Scientist: What surface does this 94-residue minibinder cover on its target, holo-[acyl-carrier-protein] synthase from Mycobacteriaceae?

The target sequence is: MTDRIRVGCDLVELDQVAASIATFGDRYLQRVFTPAELDECAGSVARLAARFAAKEAVIKAFAAPEAHFSLRDIEICSTGSAPTLQLFGVTAERARQQGWTRTEVSLSHADCHAMAVVVVTCADTAS

The starting binder is: SDDDEIDDELIKKYLKKAVKALKKGKPGGDDVNGLLYVFITFEKKTGLLSINIFADPSVSEKKLKRKSKLIVKFLKKELKGLMTKVKVNIYVSN

This is the structural model for those sequences.
């Protein structure tokens, strides 16, 4: 086996996201989501919660419990038939150092929850 | 160096206000001096306390860990007997 697989998964309660938006507004939204994500989701709590779950799934896939991540460094785009993931800043550099070569993301939501699964293919990081 | 802009007494004042809201079934949270944002929910039915902390990039890792411990410890103490589970998420806000 020449590649390693990393997986992250997260489940988010829609009411948690909805309550945060209702109470804190843009102060919450602008800390969690990129401008592109806010435009794309158009105020949909379910779509925002799914992106929050995807960001959490990415963090879990890093398996770096001592590291703190910027959620805005992890961007989910759904302009095509399947969502895609883009990393920025220190988070992108960390992914490169771990040998991340491909990412796949899947989103789903139901009445009360949103979820995401992230699968990462990693190459060997030998010098 | 230590970040004196995030005063422990300021954090505690904010958290006392948040606890009042949480006991009424409403989210607690606010901007602490523009450097630390804390979003808290408490589900009375399950006893789940969820704490989400966002720190400005200028806040050092050491200070973030120390302030996060303060926040979690304070909330656990104030909600003792009401909560059964705590979920803590700590992020950097850019």
């Amino acid at each position: 086996m020449t590649d390693r697989i990393r997986v992250g998964c997260d489940l988010v309660e829609l009411d948690q996201v909805a309550a945060s938006i209702a109470t804190f507004g843009d102060r919450y939204l602008q800390r969690v989501f990129t401008p592109a994500e806010l435009d794309e989701c158009a105020g949909s709590v379910a779509r925002l919660a799914a992106r929050f779950a995807a960001k959490e799934a990415v963090i879990k896939a890093f398996a770096a419990p001592e590291a703190h991540f910027s959620l805005r460094d992890i961007e989910i785009c759904s302009t095509g038939s399947a969502p895609t993931l883009q990393l920025f800043g220190v988070t992108a550099e960390r992914a490169r150092q771990q040998g991340w070569t491909r990412t796949e993301v899947s989103l789903s939501h139901a009445d009360c929850h949103a979820m995401a699964v992230v699968v990462v293919t990693c190459a060997d990081t030998a010098s | 160096s230590d970040d004196d802009e995030i005063d422990d007494e300021l954090i505690k004042k904010y958290l006392k206000k948040a606890v009042k809201a949480l006991k009424k079934g409403k989210p607690g949270g606010d901007d602490v001096n523009g450097l630390l944002y804390v979003f808290i929910t408490f589900e009375k039915k399950t006893g789940l306390l969820s704490i989400n902390i966002f720190a400005d990039p200028s806040v050092s890792e050491k200070k973030l860990k120390r302030k996060s411990k303060l926040i979690v410890k304070f909330l656990k103490k104030e909600l003792k007997g009401l909560m059964t589970k705590v979920k803590v998420n700590i992020y950097v806000s850019n």

Colleague: A largely helical face and a neighbouring loop. On the target, Phe24, Tyr28 and Leu71 offer hydrophobic surface, Arg27 and Arg31 bring positive charge, Glu13 and Glu56 bring negative charge, and the loop at Phe69 pairs its backbone with the binder's fourth strand. Every structure and outcome here is computed, and none is measured. Each step is compared with the working design, the best so far.

Scientist: Is binding gained or reduced with p.Ala55Tyr?

Colleague: Greatly reduced, in the prediction. Ala55, on the binder's third strand, has no lasting target contact, and the tyrosine variant cannot be placed reliably. The contacts don't explain this, though the ring may crowd the binder's own fold.

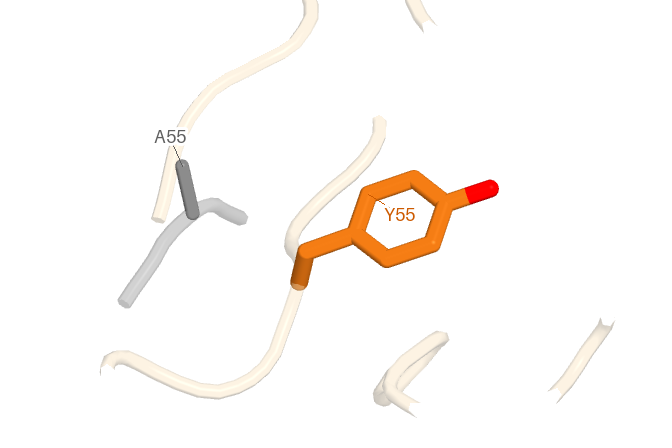
The p.Ala55Tyr site, old side chain gray and new one orange, with no target residue, otherwise blue, near enough to draw. In every panel, a dashed line is a polar contact in that particular model; the discussion ignores those that don't recur across predictions.

Scientist: What verdict would you give p.Leu64Phe?

Colleague: Very unfavourable; predicted binding falls steeply. Leu64, on the binder's second helix, rests against target His68, whereas phenylalanine leaves no dependable complex. A larger, rigid side chain may not fit there.

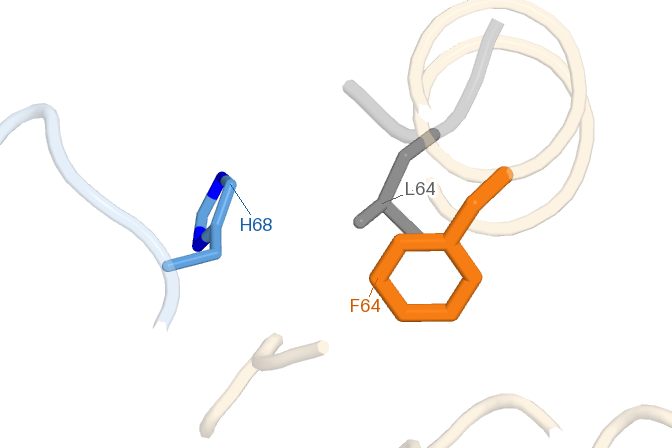
The p.Leu64Phe variant laid onto the earlier pose, beside target His68.

Scientist: Is p.Asp30Phe an improvement or a regression?

Colleague: Neither; its modelled binding is on par, so it isn't kept. This first-strand position gives up a salt bridge to target Arg27, and the ring finds no steady partner. Binder Asp31 takes over the bridge, perhaps compensating, while binder Ser50 loses its hydrogen bond to target Gln16.

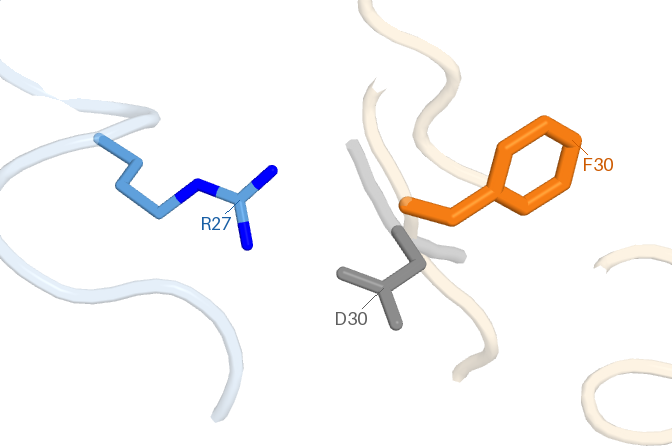
The p.Asp30Phe site with target Arg27.

Scientist: Is p.Glu43Asp expected to enhance or reduce affinity?

Colleague: It is expected to reduce it sharply. Glu43, on the binder's second strand, has no stable target contact, yet shortening it while keeping the charge leaves the docking uncertain. The contacts offer no explanation.

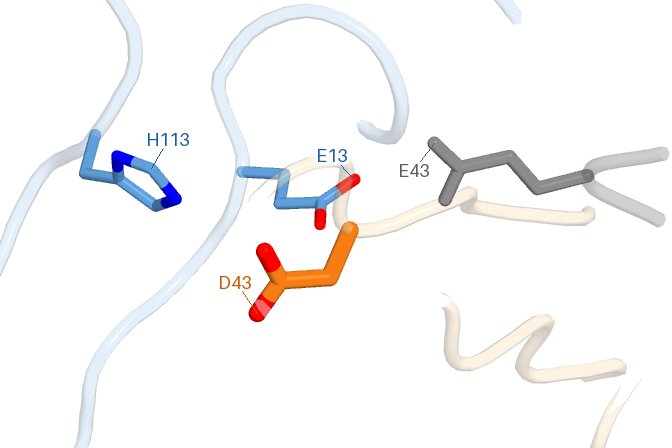
The p.Glu43Asp variant laid onto the earlier pose, with target Glu13 and His113.

Scientist: Is p.Tyr37Asp likely to strengthen binding?

Colleague: Yes, a clear gain is predicted. On the binder's second strand, Tyr37 lies against target Arg31, whereas aspartate forms salt bridges to both Arg27 and Arg31. A carboxylate plausibly suits this positive patch better than a ring does.

Elsewhere, binder Thr41 meets target Ala19, and binder Leu48 and Lys85 reach target Glu13. Binder Pro27 leaves target Thr23 and Phe24, and binder Asp30 loses its bridge to target Arg27. This variant becomes the working design.

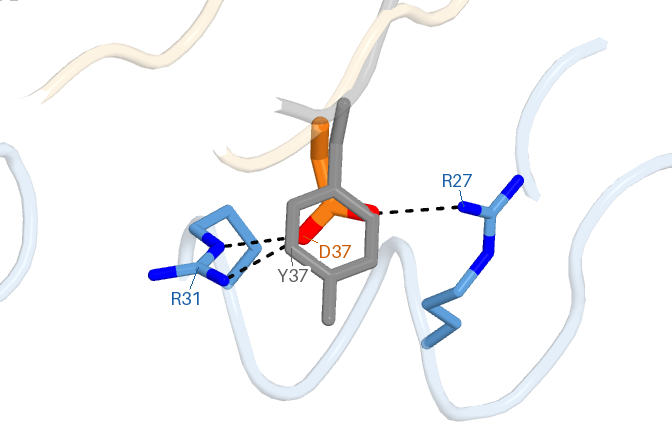
The p.Tyr37Asp site with target Arg27 and Arg31.

Scientist: Is binding gained or reduced with p.Ser93Leu?

Colleague: Predicted binding is much reduced. Ser93, on the binder's fourth strand, sits against target Ser70. Leucine instead meets target Phe24, Tyr28 and Arg31, with a backbone hydrogen bond to Arg27, but the binder is docked differently. Those contacts probably come at the expense of a better overall arrangement.

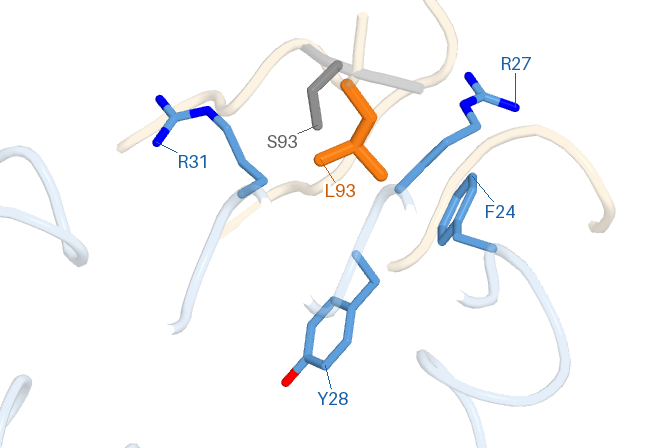
The p.Ser93Leu site, old binder laid onto the new pose, with target Phe24, Arg27, Tyr28 and Arg31.

Scientist: What is your verdict on p.Tyr91Ser?

Colleague: Strongly unfavourable for computed binding. Tyr91, on the binder's fourth strand, nestles against target Phe52, Glu56 and Leu71 and hydrogen-bonds to Glu56. With serine, no convincing complex emerges. It keeps a hydroxyl but presumably cannot fill the ring's space.

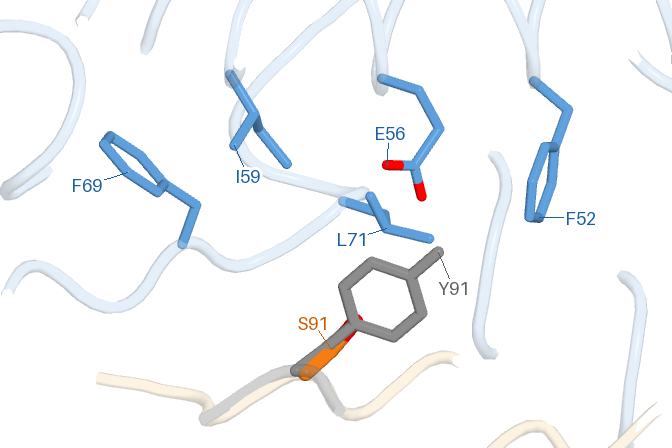
The p.Tyr91Ser site with target Phe52, Glu56, Ile59, Phe69 and Leu71.

Scientist: Is p.Phe54Leu an improvement or a regression?

Colleague: A large predicted regression. Phe54, on the binder's third strand, contacts target Arg31 and Leu71, and the leucine variant has no trustworthy placement. Hydrophobicity alone seems insufficient without the ring's breadth.

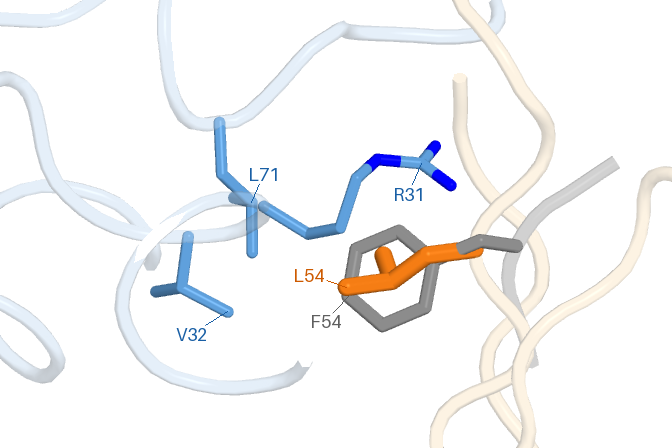
The p.Phe54Leu site with target Arg31, Val32 and Leu71.

Scientist: Should we expect p.Phe39Leu to enhance or reduce affinity?

Colleague: Expect a large reduction. Phe39, on the binder's second strand, spans target Phe24, Arg27, Tyr28 and Arg31. Leucine keeps the others but misses Arg31. Binder Phe54 also parts from target Leu71, and binder Leu48 from target Glu13, suggesting that the ring supports packing beyond its own site.

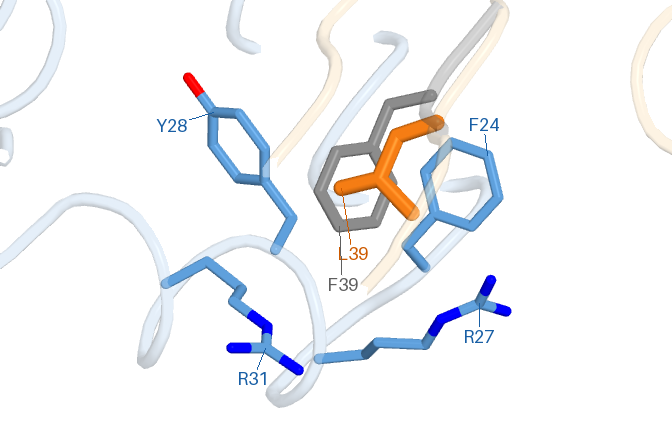
The p.Phe39Leu site with target Phe24, Arg27, Tyr28 and Arg31.

Scientist: Is p.Asp30Phe likely to strengthen binding in the current working design?

Colleague: Yes, the predicted gain is large. Binder Asp30 now has no steady partner, while Phe30 makes a backbone hydrogen bond to target Arg27. The binder shifts, bringing its Pro27 against target Ala19, Thr23 and Phe24. Its Thr41 leaves target Ala19 and Phe24, and its Lys85 loses the salt bridge to target Glu13.

A backbone bond needs no ring, so the benefit may come from the repositioning. The same mutation is neutral without p.Tyr37Asp, which shows how much context matters. The working design now carries both.

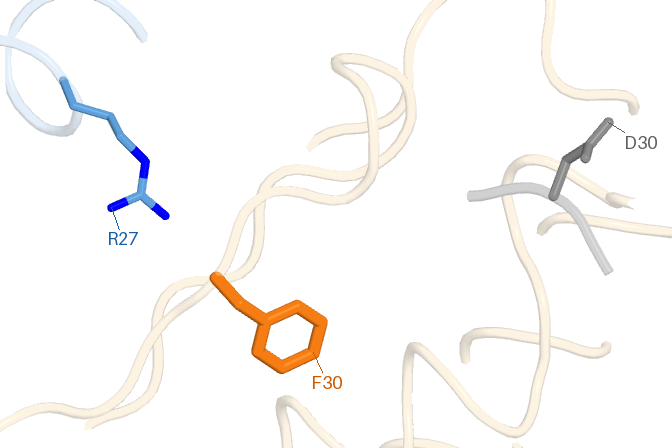
The p.Asp30Phe site, old binder laid onto the new pose, with target Arg27.

Scientist: Is binding gained or reduced with p.Leu48Lys?

Colleague: Neither; it's essentially unchanged in the prediction. Leu48, on the binder's third strand, only grazes target Glu13 and Gln16. Lysine lies against Glu13 and forms a salt bridge, but the cost of shedding water may cancel the attraction. Leucine stays.

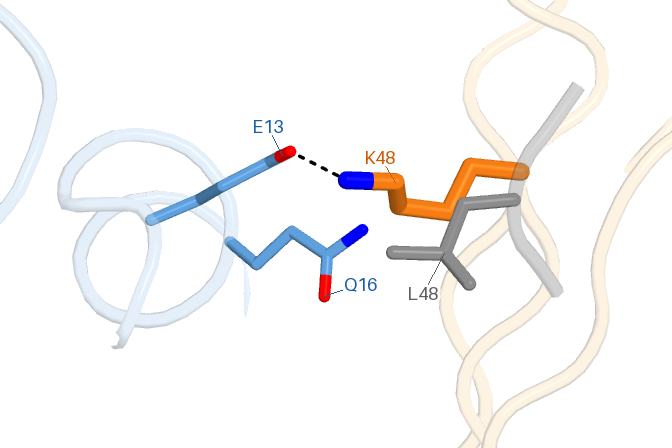
The p.Leu48Lys site with target Glu13 and Gln16.

Scientist: How would you judge p.Asn89Thr?

Colleague: Neutral; modelled binding is flat. Either side chain on the binder's fourth strand just brushes target Glu56. Binder Glu43 moves away from the like-charged target Asp15, but hydrogen bonds from binder Ser50 to target Gln16 and binder Ile90 to target His68 disappear. These changes may offset each other, and asparagine stays.

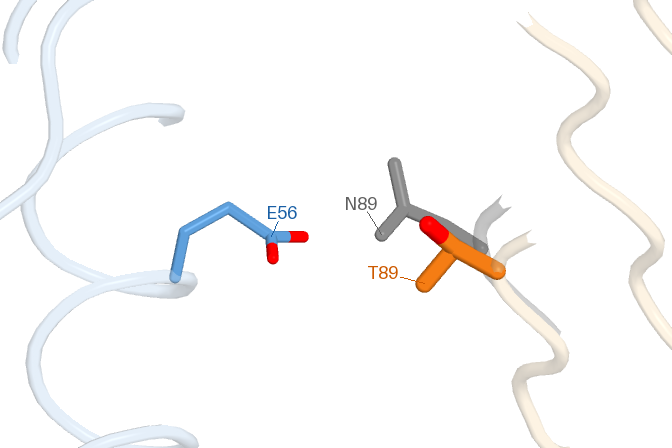
The p.Asn89Thr site with target Glu56.

Scientist: Is p.Leu64Asn an improvement or a regression over the working design?

Colleague: A regression in predicted binding. Binder Leu64 now touches target His68 lightly, and asparagine holds no contact. Binder Ser93 loses a hydrogen bond to target Arg31, although binder Val92 gains packing with target Phe69. Together with the phenylalanine result, this suggests that both leucine's size and its nonpolar character matter.

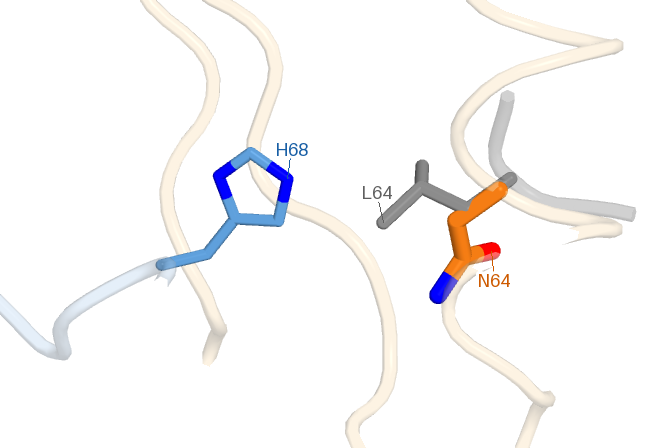
The p.Leu64Asn site with target His68.

Scientist: Is p.Phe54Ser expected to enhance or reduce affinity?

Colleague: It is expected to reduce it severely. Binder Phe54 lies against target Arg31 and Leu71, and with serine the binder finds no assured position. Since leucine also fares badly, the broad aromatic face is probably what this site needs.

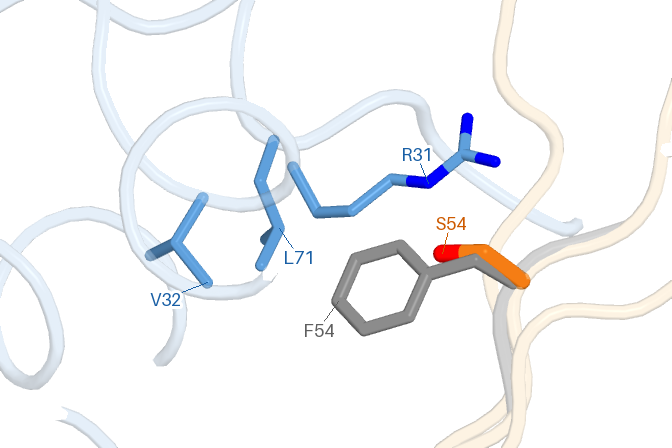
The p.Phe54Ser variant laid onto the earlier pose, with target Arg31, Val32 and Leu71.

Scientist: Is p.Leu48Phe likely to strengthen binding?

Colleague: No, it is predicted to be neutral. Binder Leu48 skims target Glu13 and Gln16, while phenylalanine settles against Gln16. Aliphatic, charged and aromatic side chains perform alike, as might happen at a tolerant edge of the interface. The working design keeps leucine.

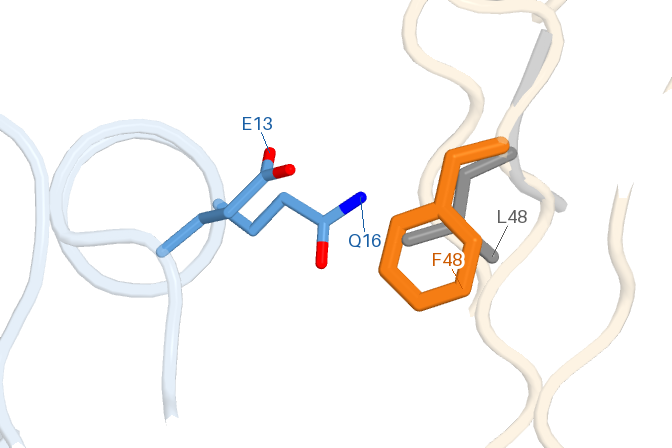
The p.Leu48Phe site with target Glu13 and Gln16.

Scientist: Is binding gained or reduced with p.Glu43Ser?

Colleague: Gained, according to the prediction. In the working design, binder Glu43 sits near target Glu13 and Asp15, all negatively charged. Serine makes only glancing contact with target Glu13 and Gln16. Binder Thr46 now packs against and hydrogen-bonds to Glu13, and binder Leu48 gains a backbone hydrogen bond to Gln16.

Relief of repulsion is a likely reason. Aspartate would offer no such relief, although that alone doesn't explain its large penalty in the starting design. Serine is carried forward.

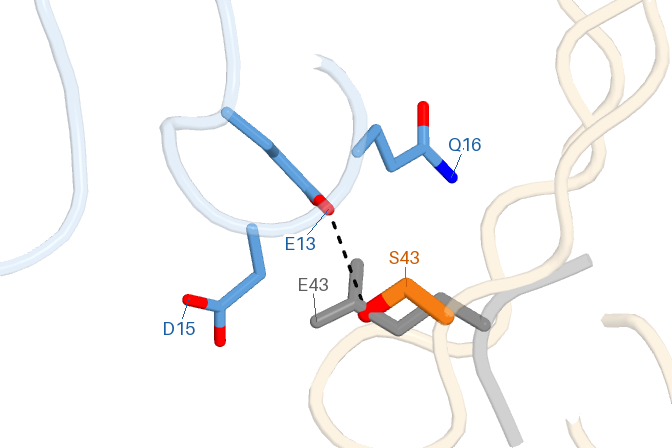
The p.Glu43Ser site with target Glu13, Asp15 and Gln16.

Scientist: What verdict does p.Tyr91Phe get?

Colleague: Neutral; computed binding holds level. Phenylalanine loses the hydrogen bond to target Glu56 but keeps the packing with Glu56, Ile59 and Leu71 and adds Phe52. Binder Asn89 picks up a hydrogen bond to Glu56. Set beside the serine result here, this suggests the ring matters more than the hydroxyl. Tyrosine stays.

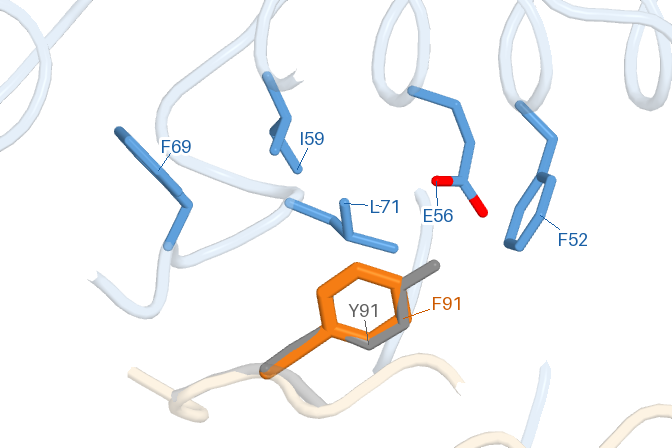
The p.Tyr91Phe site with target Phe52, Glu56, Ile59, Phe69 and Leu71.

Scientist: Is p.Asp31Gln an improvement or a regression?

Colleague: Neither; predicted binding is comparable. Asp31, on the binder's first strand, scarcely reaches target Arg27, while glutamine rests against it. With no salt bridge here to lose, the charge appears dispensable. The mutation isn't kept.

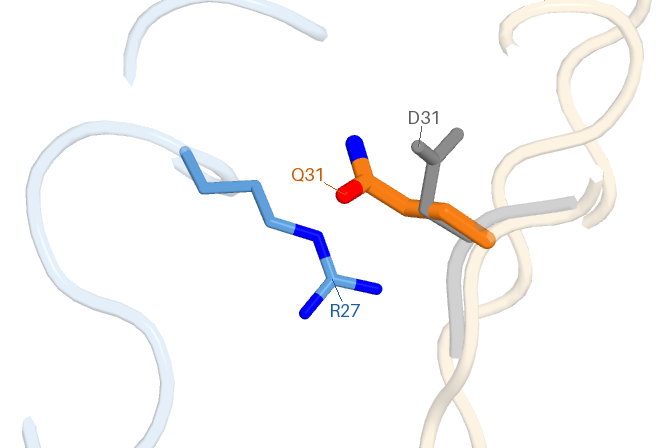
The p.Asp31Gln site with target Arg27.

Scientist: Is p.Asp31Arg expected to enhance or reduce affinity?

Colleague: It is expected to do neither. The binder's new arginine lies along target Arg27, where aspartate makes only faint contact. Its flexible side chain may keep the like charges apart. Aspartate stays.

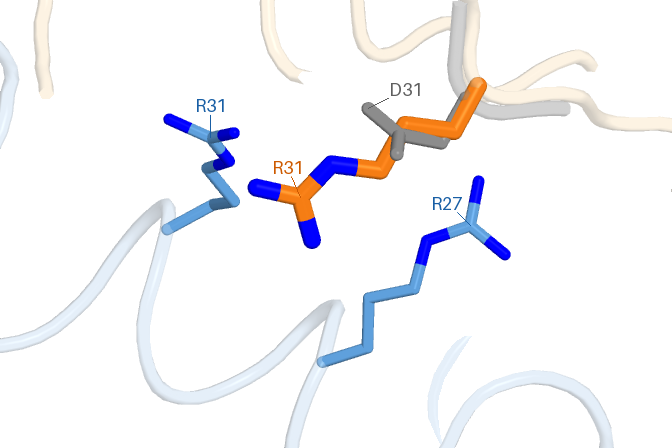
The binder's p.Asp31Arg site with the target's Arg27 and Arg31.

Scientist: Which design is best overall?

Colleague: The one carrying p.Tyr37Asp, p.Asp30Phe and p.Glu43Ser. It is predicted to bind far better than the start, and its interface is modelled with confidence.

Its sequence is: SDDDEIDDELIKKYLKKAVKALKKGKPGGFDVNGLLDVFITFSKKTGLLSINIFADPSVSEKKLKRKSKLIVKFLKKELKGLMTKVKVNIYVSN

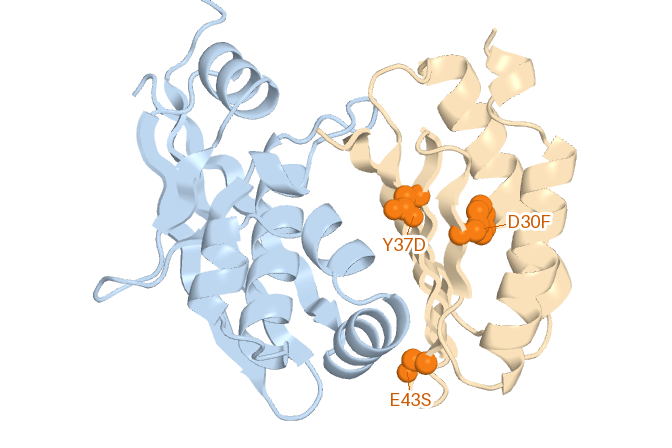
The whole final complex, target pale blue and binder pale orange, with side chains that differ from the start as orange spheres.

Scientist: So what does this target want from a binder?

Colleague: The predictions favour aromatic rings at binder positions 39, 54 and 91. Phe39 covers the target around Phe24 and Tyr28, Phe54 meets target Arg31 and Leu71, and either tyrosine or phenylalanine at 91 lies against target Glu56, Ile59 and Leu71. Alongside them, binder Val92 pairs its backbone with target Phe69.

They also favour attention to charge: aspartate at binder position 37 facing target Arg27 and Arg31, and a small, neutral serine at 43 beside the target's acidic patch. With Asp37 present, they favour phenylalanine at binder position 30. Binder positions 31, 48 and 89 tolerate the substitutions tried, without benefit.

They argue against shrinking the rings at 39, 54 and 91, leaving an acid at 43, putting tyrosine at 55 or leucine at 93, and exchanging the binder's Leu64 for a bulkier or polar residue.